The target is the DNA-directed RNA polymerase subunit beta from Nocardia, possibly a single domain of it.

Target sequence: MHAPADAIHRYHYYRHACGLPCFVDREAHRIVLRAGSPVGAVTMPEQWGESVRNRLIHQGLRGPIVWHRSRRWTFLTRAEPPELSGDHVIAARLMRLSASIVPAGGEFALPGPADELAGFRRWVVPPRDPYRPNMTTIVETLLDYSAKAVRR

Starting minibinder: MYDIEFKLTDEYIFQTEYDEEGETFSYLFVKDGIVKARIEILLEQFTEEQIQEDLDLIREHPEYFVDI

Predicted starting complex, target first:
């Protein structure tokens, strides 16, 4: 059991310290973020996520990453750039890796106290400031692995 | 839930699968009754329009997803 005040403190932190324009869904007791400007998101299986995170940390690009119960990671990024928008070949390559760019308008939960207690979501890398990497950096890093492995 | 299914190629059938825990929606590529590949998405992160765009791409370009 957990108190609503903890979720509200987390919500204020995300908005004011981390630059995440989230809102509270009171019926679900969730903190929700809508993908688009200024926040983009790329979702991938945990195995790929670990590889991408490790590469980015070596480059000093430590942005927020959410773990989901389905063993998927969502990388929070800057907004989707025009060079990725509408590129069917890139979209297909990402889908073959079970990865996706979260579309503009797509909503998803950020980890809140209830989610963490229930084991639905947690931070792999928590936000601490407004920094987020460019989406292109995440996508290109992930696609480098597509030339090296085929998974079924 | 959603029961999307169509013949993708002479050898493959495409199907969808919804996780009743409400977290994921899967695109399944089935050959000889066996799921050979699975693409999993988080429904909370995708619109119905984006899902339809995915389905259109899969239907129109199966060669991007399965070996022919």
């Amino acid at each position: 059991m957990h108190a609503p005040a903890d979720a509200i403190h987390r919500y204020h932190y995300y908005r004011h310290a981390c630059g995440l324009p989230c809102f509270v869904d009171r019926e679900a007791h969730r903190i929700v973020l809508r993908a688009g400007s200024p926040v983009g998101a790329v979702t991938m299986p945990e195995q790929w996520g670990e590889s991408v995170r490790n590469r980015l940390i070596h480059q000093g690009l430590r942005g927020p990453i959410v773990w989901h119960r389905s063993r998927r990671w969502t990388f929070l990024t800057r907004a989707e750039p025009p060079e990725l928008s509408g590129d069917h070949v890139i979209a297909a390559r990402l889908m073959r890796l079970s990865a996706s760019i979260v579309p503009a308008g797509g909503e998803f939960a950020l980890p809140g106290p209830a989610d963490e207690l229930a084991g639905f979501r947690r931070w792999v890398v928590p936000p601490r400031d407004p920094y987020r990497p460019n989406m292109t950096t995440i996508v290109e890093t992930l696609l480098d692995y597509s030339a090296k492995a085929v998974r079924r | 839930m959603y029961d999307i299914e169509f013949k993708l190629t002479d050898e493959y059938i495409f199907q969808t699968e919804y996780d009743e825990e409400g977290e994921t929606f899967s695109y399944l590529f089935v050959k000889d009754g066996i799921v050979k590949a699975r693409i999993e998405i988080l429904l909370e992160q995708f619109t119905e329009e984006q899902i339809q765009e995915d389905l259109d791409l899969i239907r129109e370009h199966p060669e991007y997803f399965v070996d022919i």

All structures and binding outcomes described here come from computation, and none has been measured.

## Design 1: positions 45 and 46

Q45→S + F46→K in the binder is a probable wash against the starting sequence, our first incumbent. In a binder loop, Q45 hydrogen-bonds to target T43 and T74, lies against V102 and F108, and pairs backbones with E107. Its neighbor F46 covers target S100 and P103. Serine and lysine only graze the target, and the contacts don't explain why losing so much costs so little.

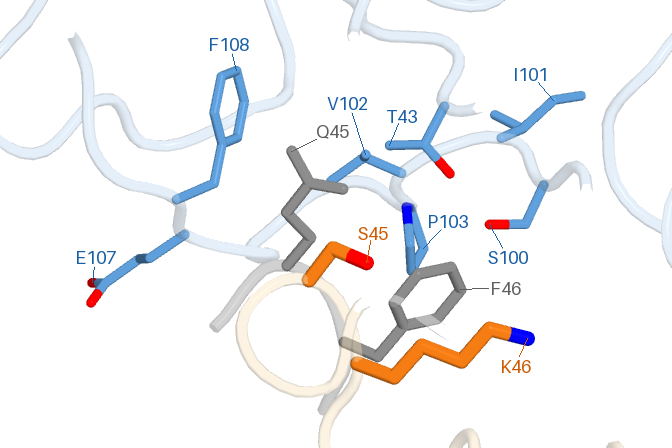
Q45→S + F46→K near target T43, S100, V102 and P103, with old side chains gray, new ones orange and target residues blue. The close-ups each come from a single predicted structure, whose polar contacts are dashed; the text follows the consensus of the predictions, so the two can differ.

## Design 2: positions 21 and 45

For the E21→Y + Q45→L variant, predicted binding strength holds steady. Leucine gives up glutamine's hydrogen bonds but fits against target T43, V102 and F108, so nonpolar contact may be a fair substitute. Loop residue E21 only brushes target R69, and tyrosine finds no lasting partner. The incumbent stays.

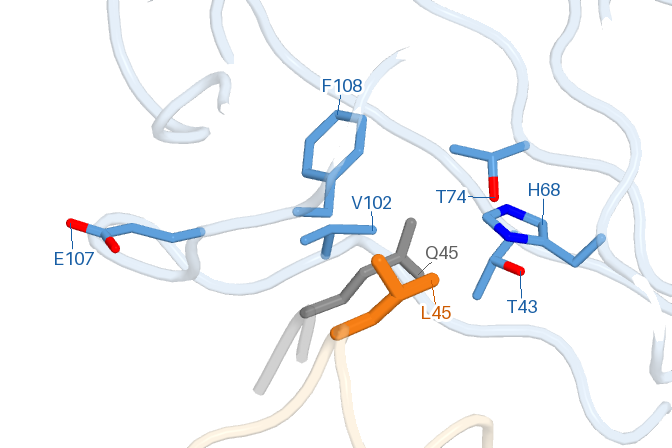
Q45→L beside target T43, T74, V102 and F108.

## Design 3: positions 39 and 44

I39→R + E44→D is likely a wash. On the binder's fourth strand, R39 keeps isoleucine's contact with target M95 and adds a hydrogen bond to its backbone, but approaches the like-charged R96. In the loop, the shorter aspartate loses E44's salt bridges to target R30 and R121. Either those bridges are worth little or gains elsewhere offset them. Neither mutation is kept.

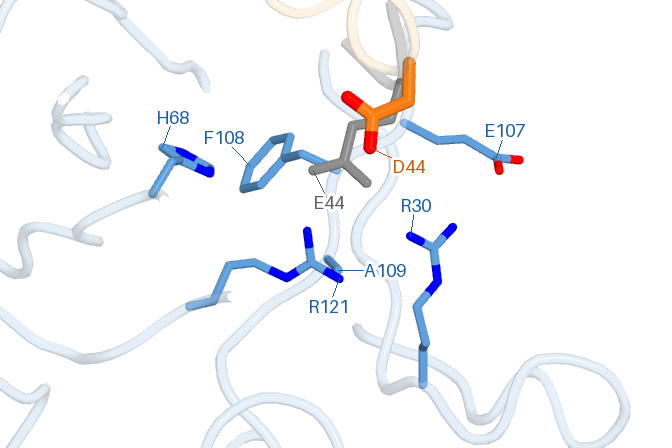
E44→D near target R30, E107 and R121.

## Design 4: positions 64 and 67

Modelling Y64→M + D67→W suggests poorer binding to the target. Both sit in the binder's C-terminal loop, where Y64 rests on target A92 and has a backbone-mediated hydrogen bond with R96, while D67 makes no steady contact. The variant cannot be placed reliably, so blaming the lost ring or the added bulk would be a guess.

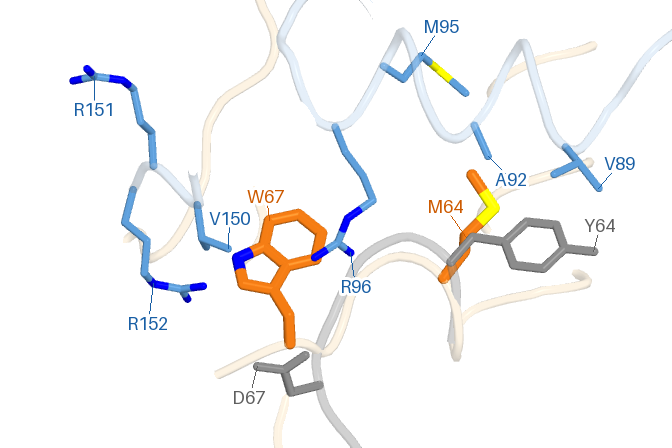
Y64→M + D67→W laid onto the earlier design's pose, near target A92, M95 and R96.

## Design 5: positions 44 and 45

E44→K + Q45→D yields a binder predicted to grip the target less firmly than the incumbent. Lysine reverses the charge facing target R30 and R121, and aspartate puts a charge where glutamine lay against the nonpolar V102 and F108. With no dependable model of the complex, either could be responsible.

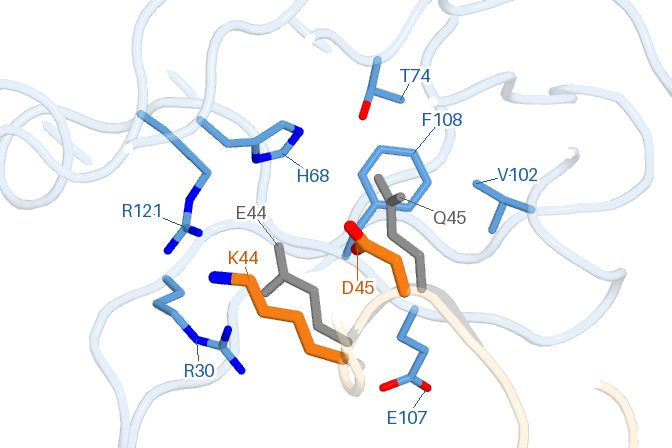
E44→K + Q45→D laid onto the earlier design's pose, near target R30, V102, F108 and R121.

## Design 6: positions 37 and 42

A37→Y + L42→N is a probable impairment. Both lie on the fourth strand, where A37 has no steady partner and L42 leans on target H68 and R72. How the variant binds is uncertain. Asparagine may be a poor replacement for leucine's nonpolar surface, though tyrosine could also disturb the binder's fold.

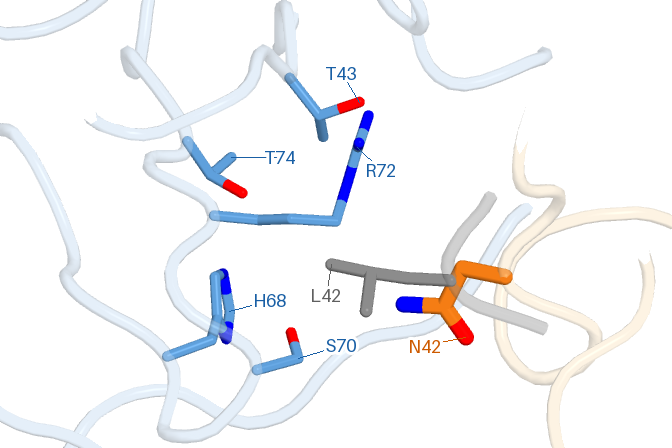
L42→N beside target H68, S70 and R72.

## Design 7: positions 45 and 66

With Q45→D + V66→L, computed binding strength shrinks, and no convincing complex emerges. V66, in the C-terminal loop, makes only glancing contact with target R96. Aspartate at 45 has now accompanied two losses, perhaps because shielding a charge from water beside target V102 and F108 is costly.

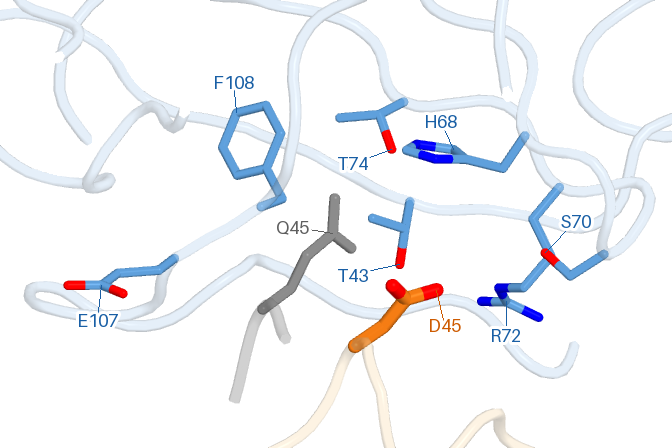
Q45→D near target T43, T74 and F108.

## Design 8: positions 45 and 46

Q45→D + F46→L is likely a setback, again with an uncertain pose. Leucine removes the ring that covered target S100 and P103, but design 1 gave up that ring without evident cost. Aspartate, now seen with three different partners, is the stronger suspect, although it is never tested alone.

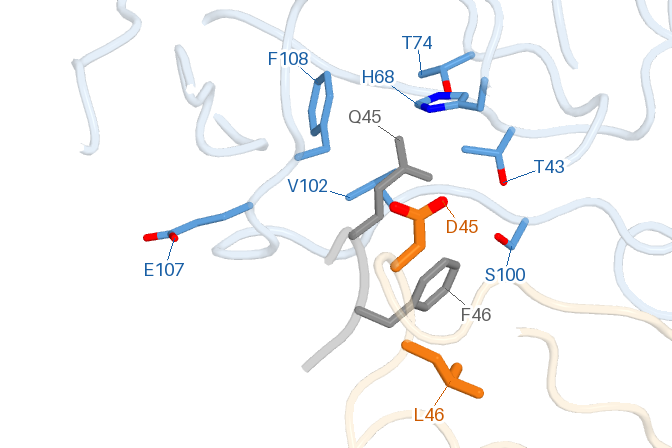
Q45→D + F46→L near target T43, S100, V102 and F108.

## Design 9: positions 36 and 45

Predictions for K36→Y + Q45→F point to poorer binding, with no trustworthy placement on the target. K36, on the fourth strand, has no steady contact to lose. Since leucine was tolerated at 45, a rigid ring may simply be too large for the space among target T43, T74, V102 and F108.

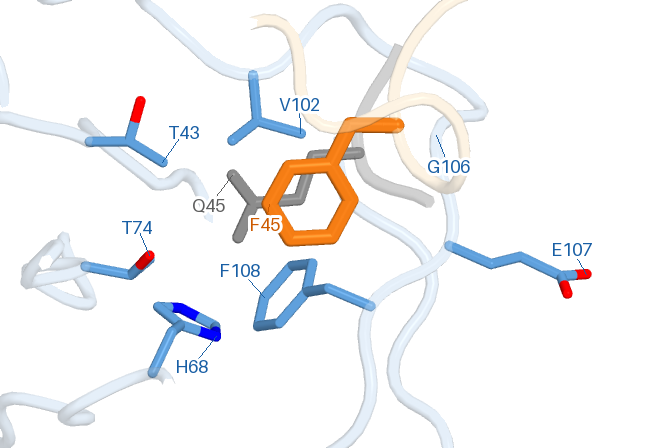
Q45→F among target T43, T74, V102 and F108.

## Design 10: positions 23 and 50

E23→V + Q50→M gives a binder expected to hold the target less firmly than the incumbent, which is still the starting sequence. E23, on the third strand, has no stable partner, while Q50, in the helix, touches target P103. The variant's pose is unresolved, and these sparse contacts don't explain the loss.

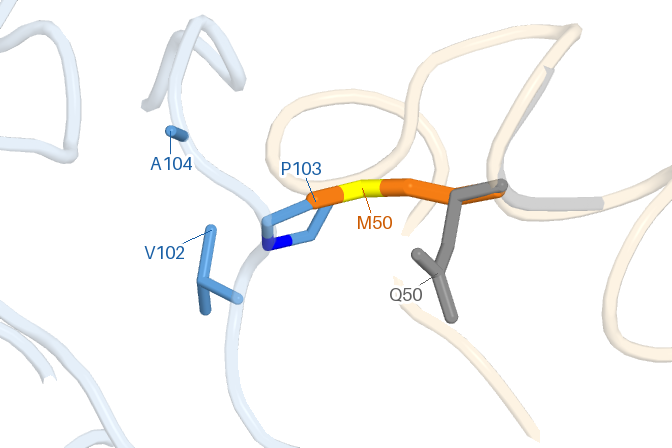
Q50→M laid onto the earlier design's pose, beside target V102, P103 and A104.

## Design 11: positions 44 and 54

E44→R + D54→Q is a probable large improvement, and it becomes the incumbent. Arginine forfeits the salt bridges to target R30 and R121 and sits near R30's like charge, which hardly accounts for a gain. In the helix, Q54 touches target M95 as aspartate did, but a neutral side chain may suit that nonpolar neighbor better. Binder Y27 and I39 also gain contacts with target M95 and R96, respectively. Neither mutation can take sole credit.

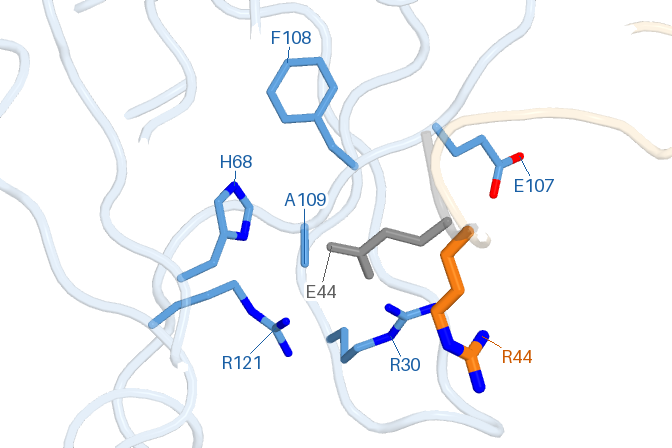
E44→R near target R30, E107 and R121.

## Design 12: positions 24 and 45

For the T24→S + Q45→Y variant, predicted binding strength shrinks sharply, and no reliable pose is found. T24, on the third strand, only skims target S70 and R72, and serine is a modest change. Tyrosine at 45 echoes the phenylalanine result, strengthening the inference that the site beside target V102 and F108 lacks room for a ring.

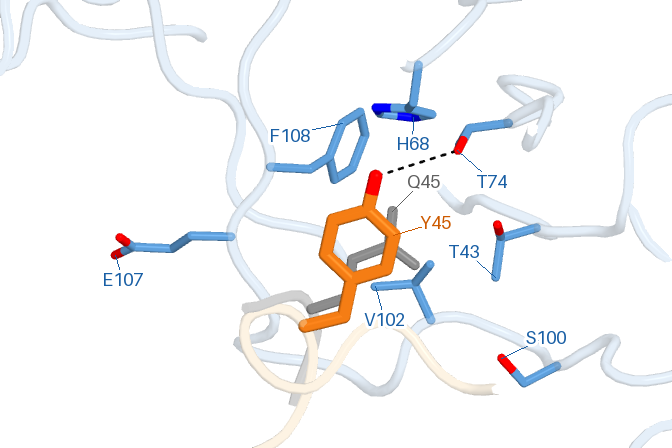
Q45→Y among target T43, T74, V102 and F108.

## Design 13: positions 40 and 57

E40→L + L57→M is likely a major setback. On the fourth strand, leucine preserves the backbone-mediated hydrogen bonds to target R72 and S98 but loses E40's salt bridge to R72. In the helix, methionine extends L57's contact with target H88 to A92 and M95. Touching more residues is no guarantee of benefit, and a greasy side chain may be unwelcome beside R72.

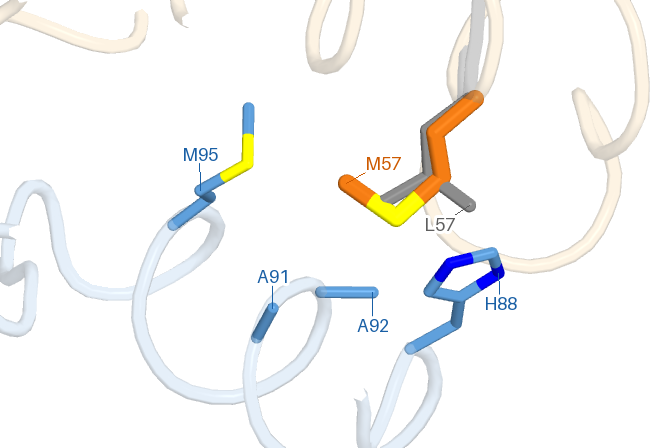
L57→M against target H88, A92 and M95.

## Design 14: positions 21 and 39

Modelling E21→D + I39→F suggests essentially unchanged binding. In the incumbent, E21 forms a salt bridge with target R69, and aspartate retains it. Phenylalanine lies on target M95 and R96 just as isoleucine does. Each replacement seems to do the same job as the original, and neither is carried forward.

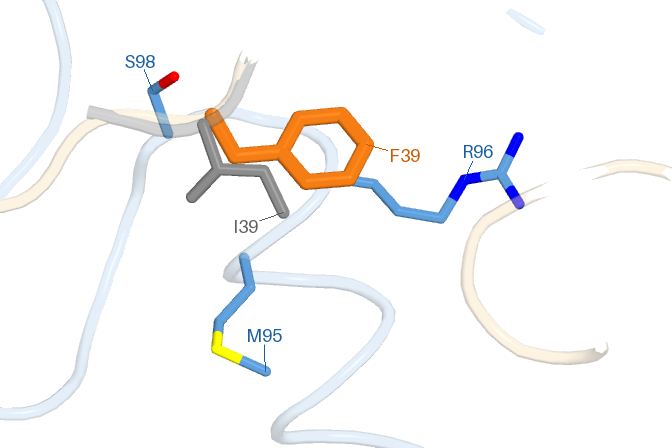
I39→F beside target M95, R96 and S98.

## Design 15: positions 41 and 45

I41→Q + Q45→N yields a binder predicted to grip the target more firmly, and it takes over as incumbent. The shorter asparagine leaves target T43, T74 and F108, stays against V102, and hydrogen-bonds to the backbone of E107 through both main chain and side chain. Binder R44 now also pairs backbones and forms a salt bridge with E107, so the loop may be better seated along this target strand. On the fourth strand, Q41 lightly touches target R72, M95 and S100, where isoleucine had no steady contact.

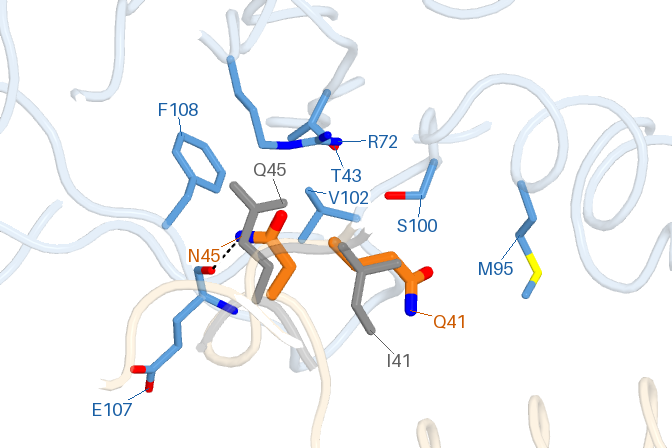
I41→Q + Q45→N near target R72, S100, V102 and E107.

## Design 16: positions 40 and 44

E40→D + R44→M is a probable improvement, and both mutations enter the incumbent. Methionine gives up salt bridges to target D25 and E107 but ends the like-charge encounter with R30. It spreads over target R30, V32, E107, F108 and A109 while keeping the backbone pairing, suggesting that this patch suits a flexible nonpolar chain. D40 keeps the backbone-mediated bonds to target R72 and S98 but loses the salt bridge, so that bridge appears dispensable.

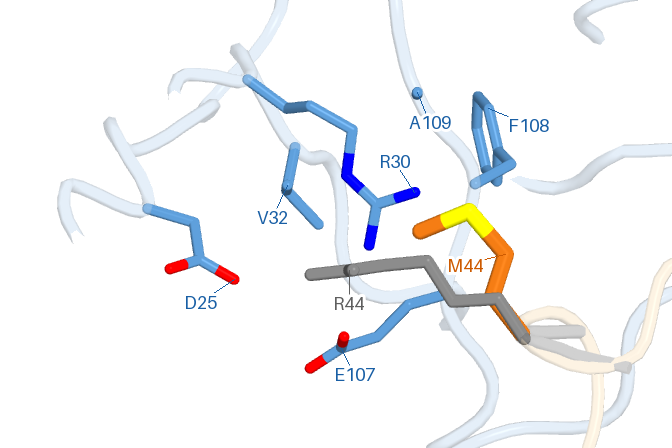
R44→M against target R30, V32, E107, F108 and A109.

## Design 17: positions 41 and 45

With Q41→I + N45→Q, computed binding strength falls steeply. This undoes design 15. Q45 regains its hydrogen bonds to target T43 and T74, but both it and binder M44 lose backbone pairing with target E107, and M44 slips off A109. I41 again has no steady contact. The pairing plausibly matters more than the restored bonds, though the two reversions are not separated.

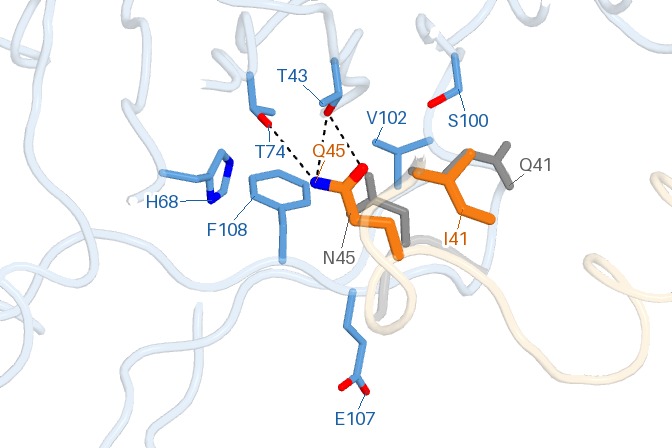
Q41→I + N45→Q near target T43, T74, V102 and E107.

## Design 18: positions 38 and 57

R38→Q + L57→P is likely a setback. On the fourth strand, glutamine loses arginine's faint contact with target S98. Proline touches target H88, A91, A92 and M95, but it lacks a backbone NH and may distort the binder's helix. Consistent with a wider shift, binder Y27 leaves target M95, L42 leaves R72, and M44 loses its backbone pairing with E107.

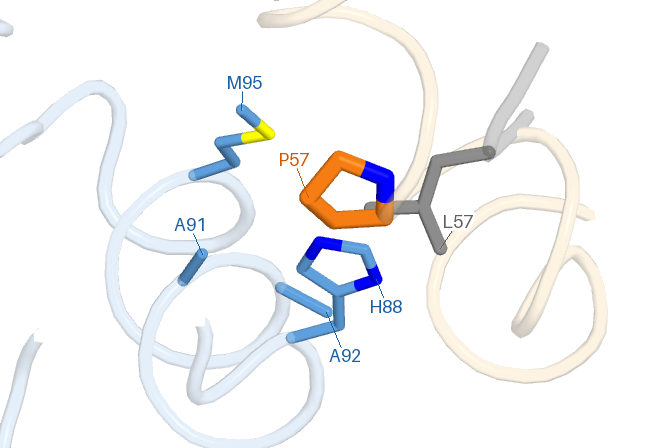
L57→P beside target H88, A91, A92 and M95.

## Design 19: positions 21 and 40

Predictions for E21→Y + D40→Y indicate poorer binding. Y21 abandons the salt bridge to target R69, a bridge not yet formed when design 2 tolerated the same mutation. Y40 settles on target S98 but loses the hydrogen bond to R72. Binder E23 also loses its salt bridges to target R30 and R121. These polar losses together may explain the decline.

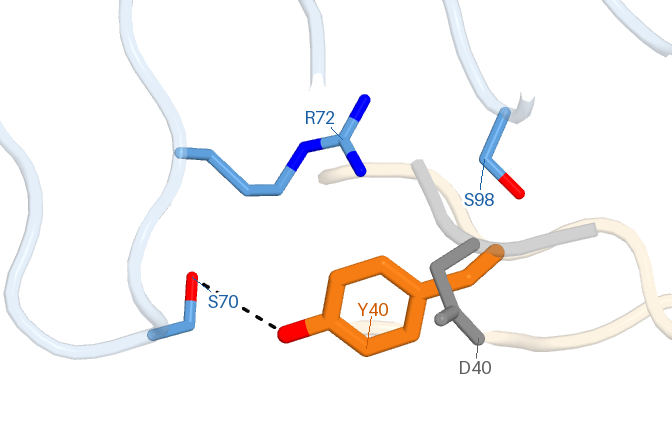
D40→Y near target S70, R72 and S98.

## What the target wants

Design 16 is the best overall, with a confidently modelled interface and predicted binding far better than the start. It carries E40→D, I41→Q, E44→M, Q45→N and D54→Q.

Final sequence: MYDIEFKLTDEYIFQTEYDEEGETFSYLFVKDGIVKARIDQLLMNFTEEQIQEQLDLIREHPEYFVDI

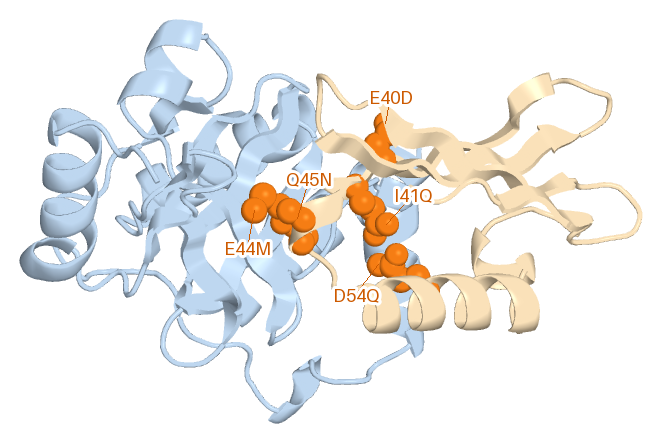
The final complex, with the target pale blue, the binder pale orange and side chains that differ from the start as orange spheres.

Every mutation was tested in a pair, so preferences at single positions are inferences. The predictions favor a binder loop that pairs backbones with target E107, with a flexible nonpolar methionine at 44 over target V32, F108 and A109. They favor a small neutral amide at 45, accompanied by glutamine at 41. On the fourth strand, they favor an acid at 40, bonded to target R72 and S98, and keeping L42 against target H68 and R72.

Around target H88, A92 and M95, the favored surface is uncharged and mostly nonpolar: binder Y27, I39, Q54, L57, Y64 and F65. Position 39 appears permissive, as does 46, which joins Q50 on target P103. Binder acids at 21 and 23 complete the interface, meeting target R69 and the R30 and R121 pair, respectively.

The predictions disfavor aspartate or aromatic rings at 45, bulky hydrophobic residues at 40, and methionine or proline in place of L57.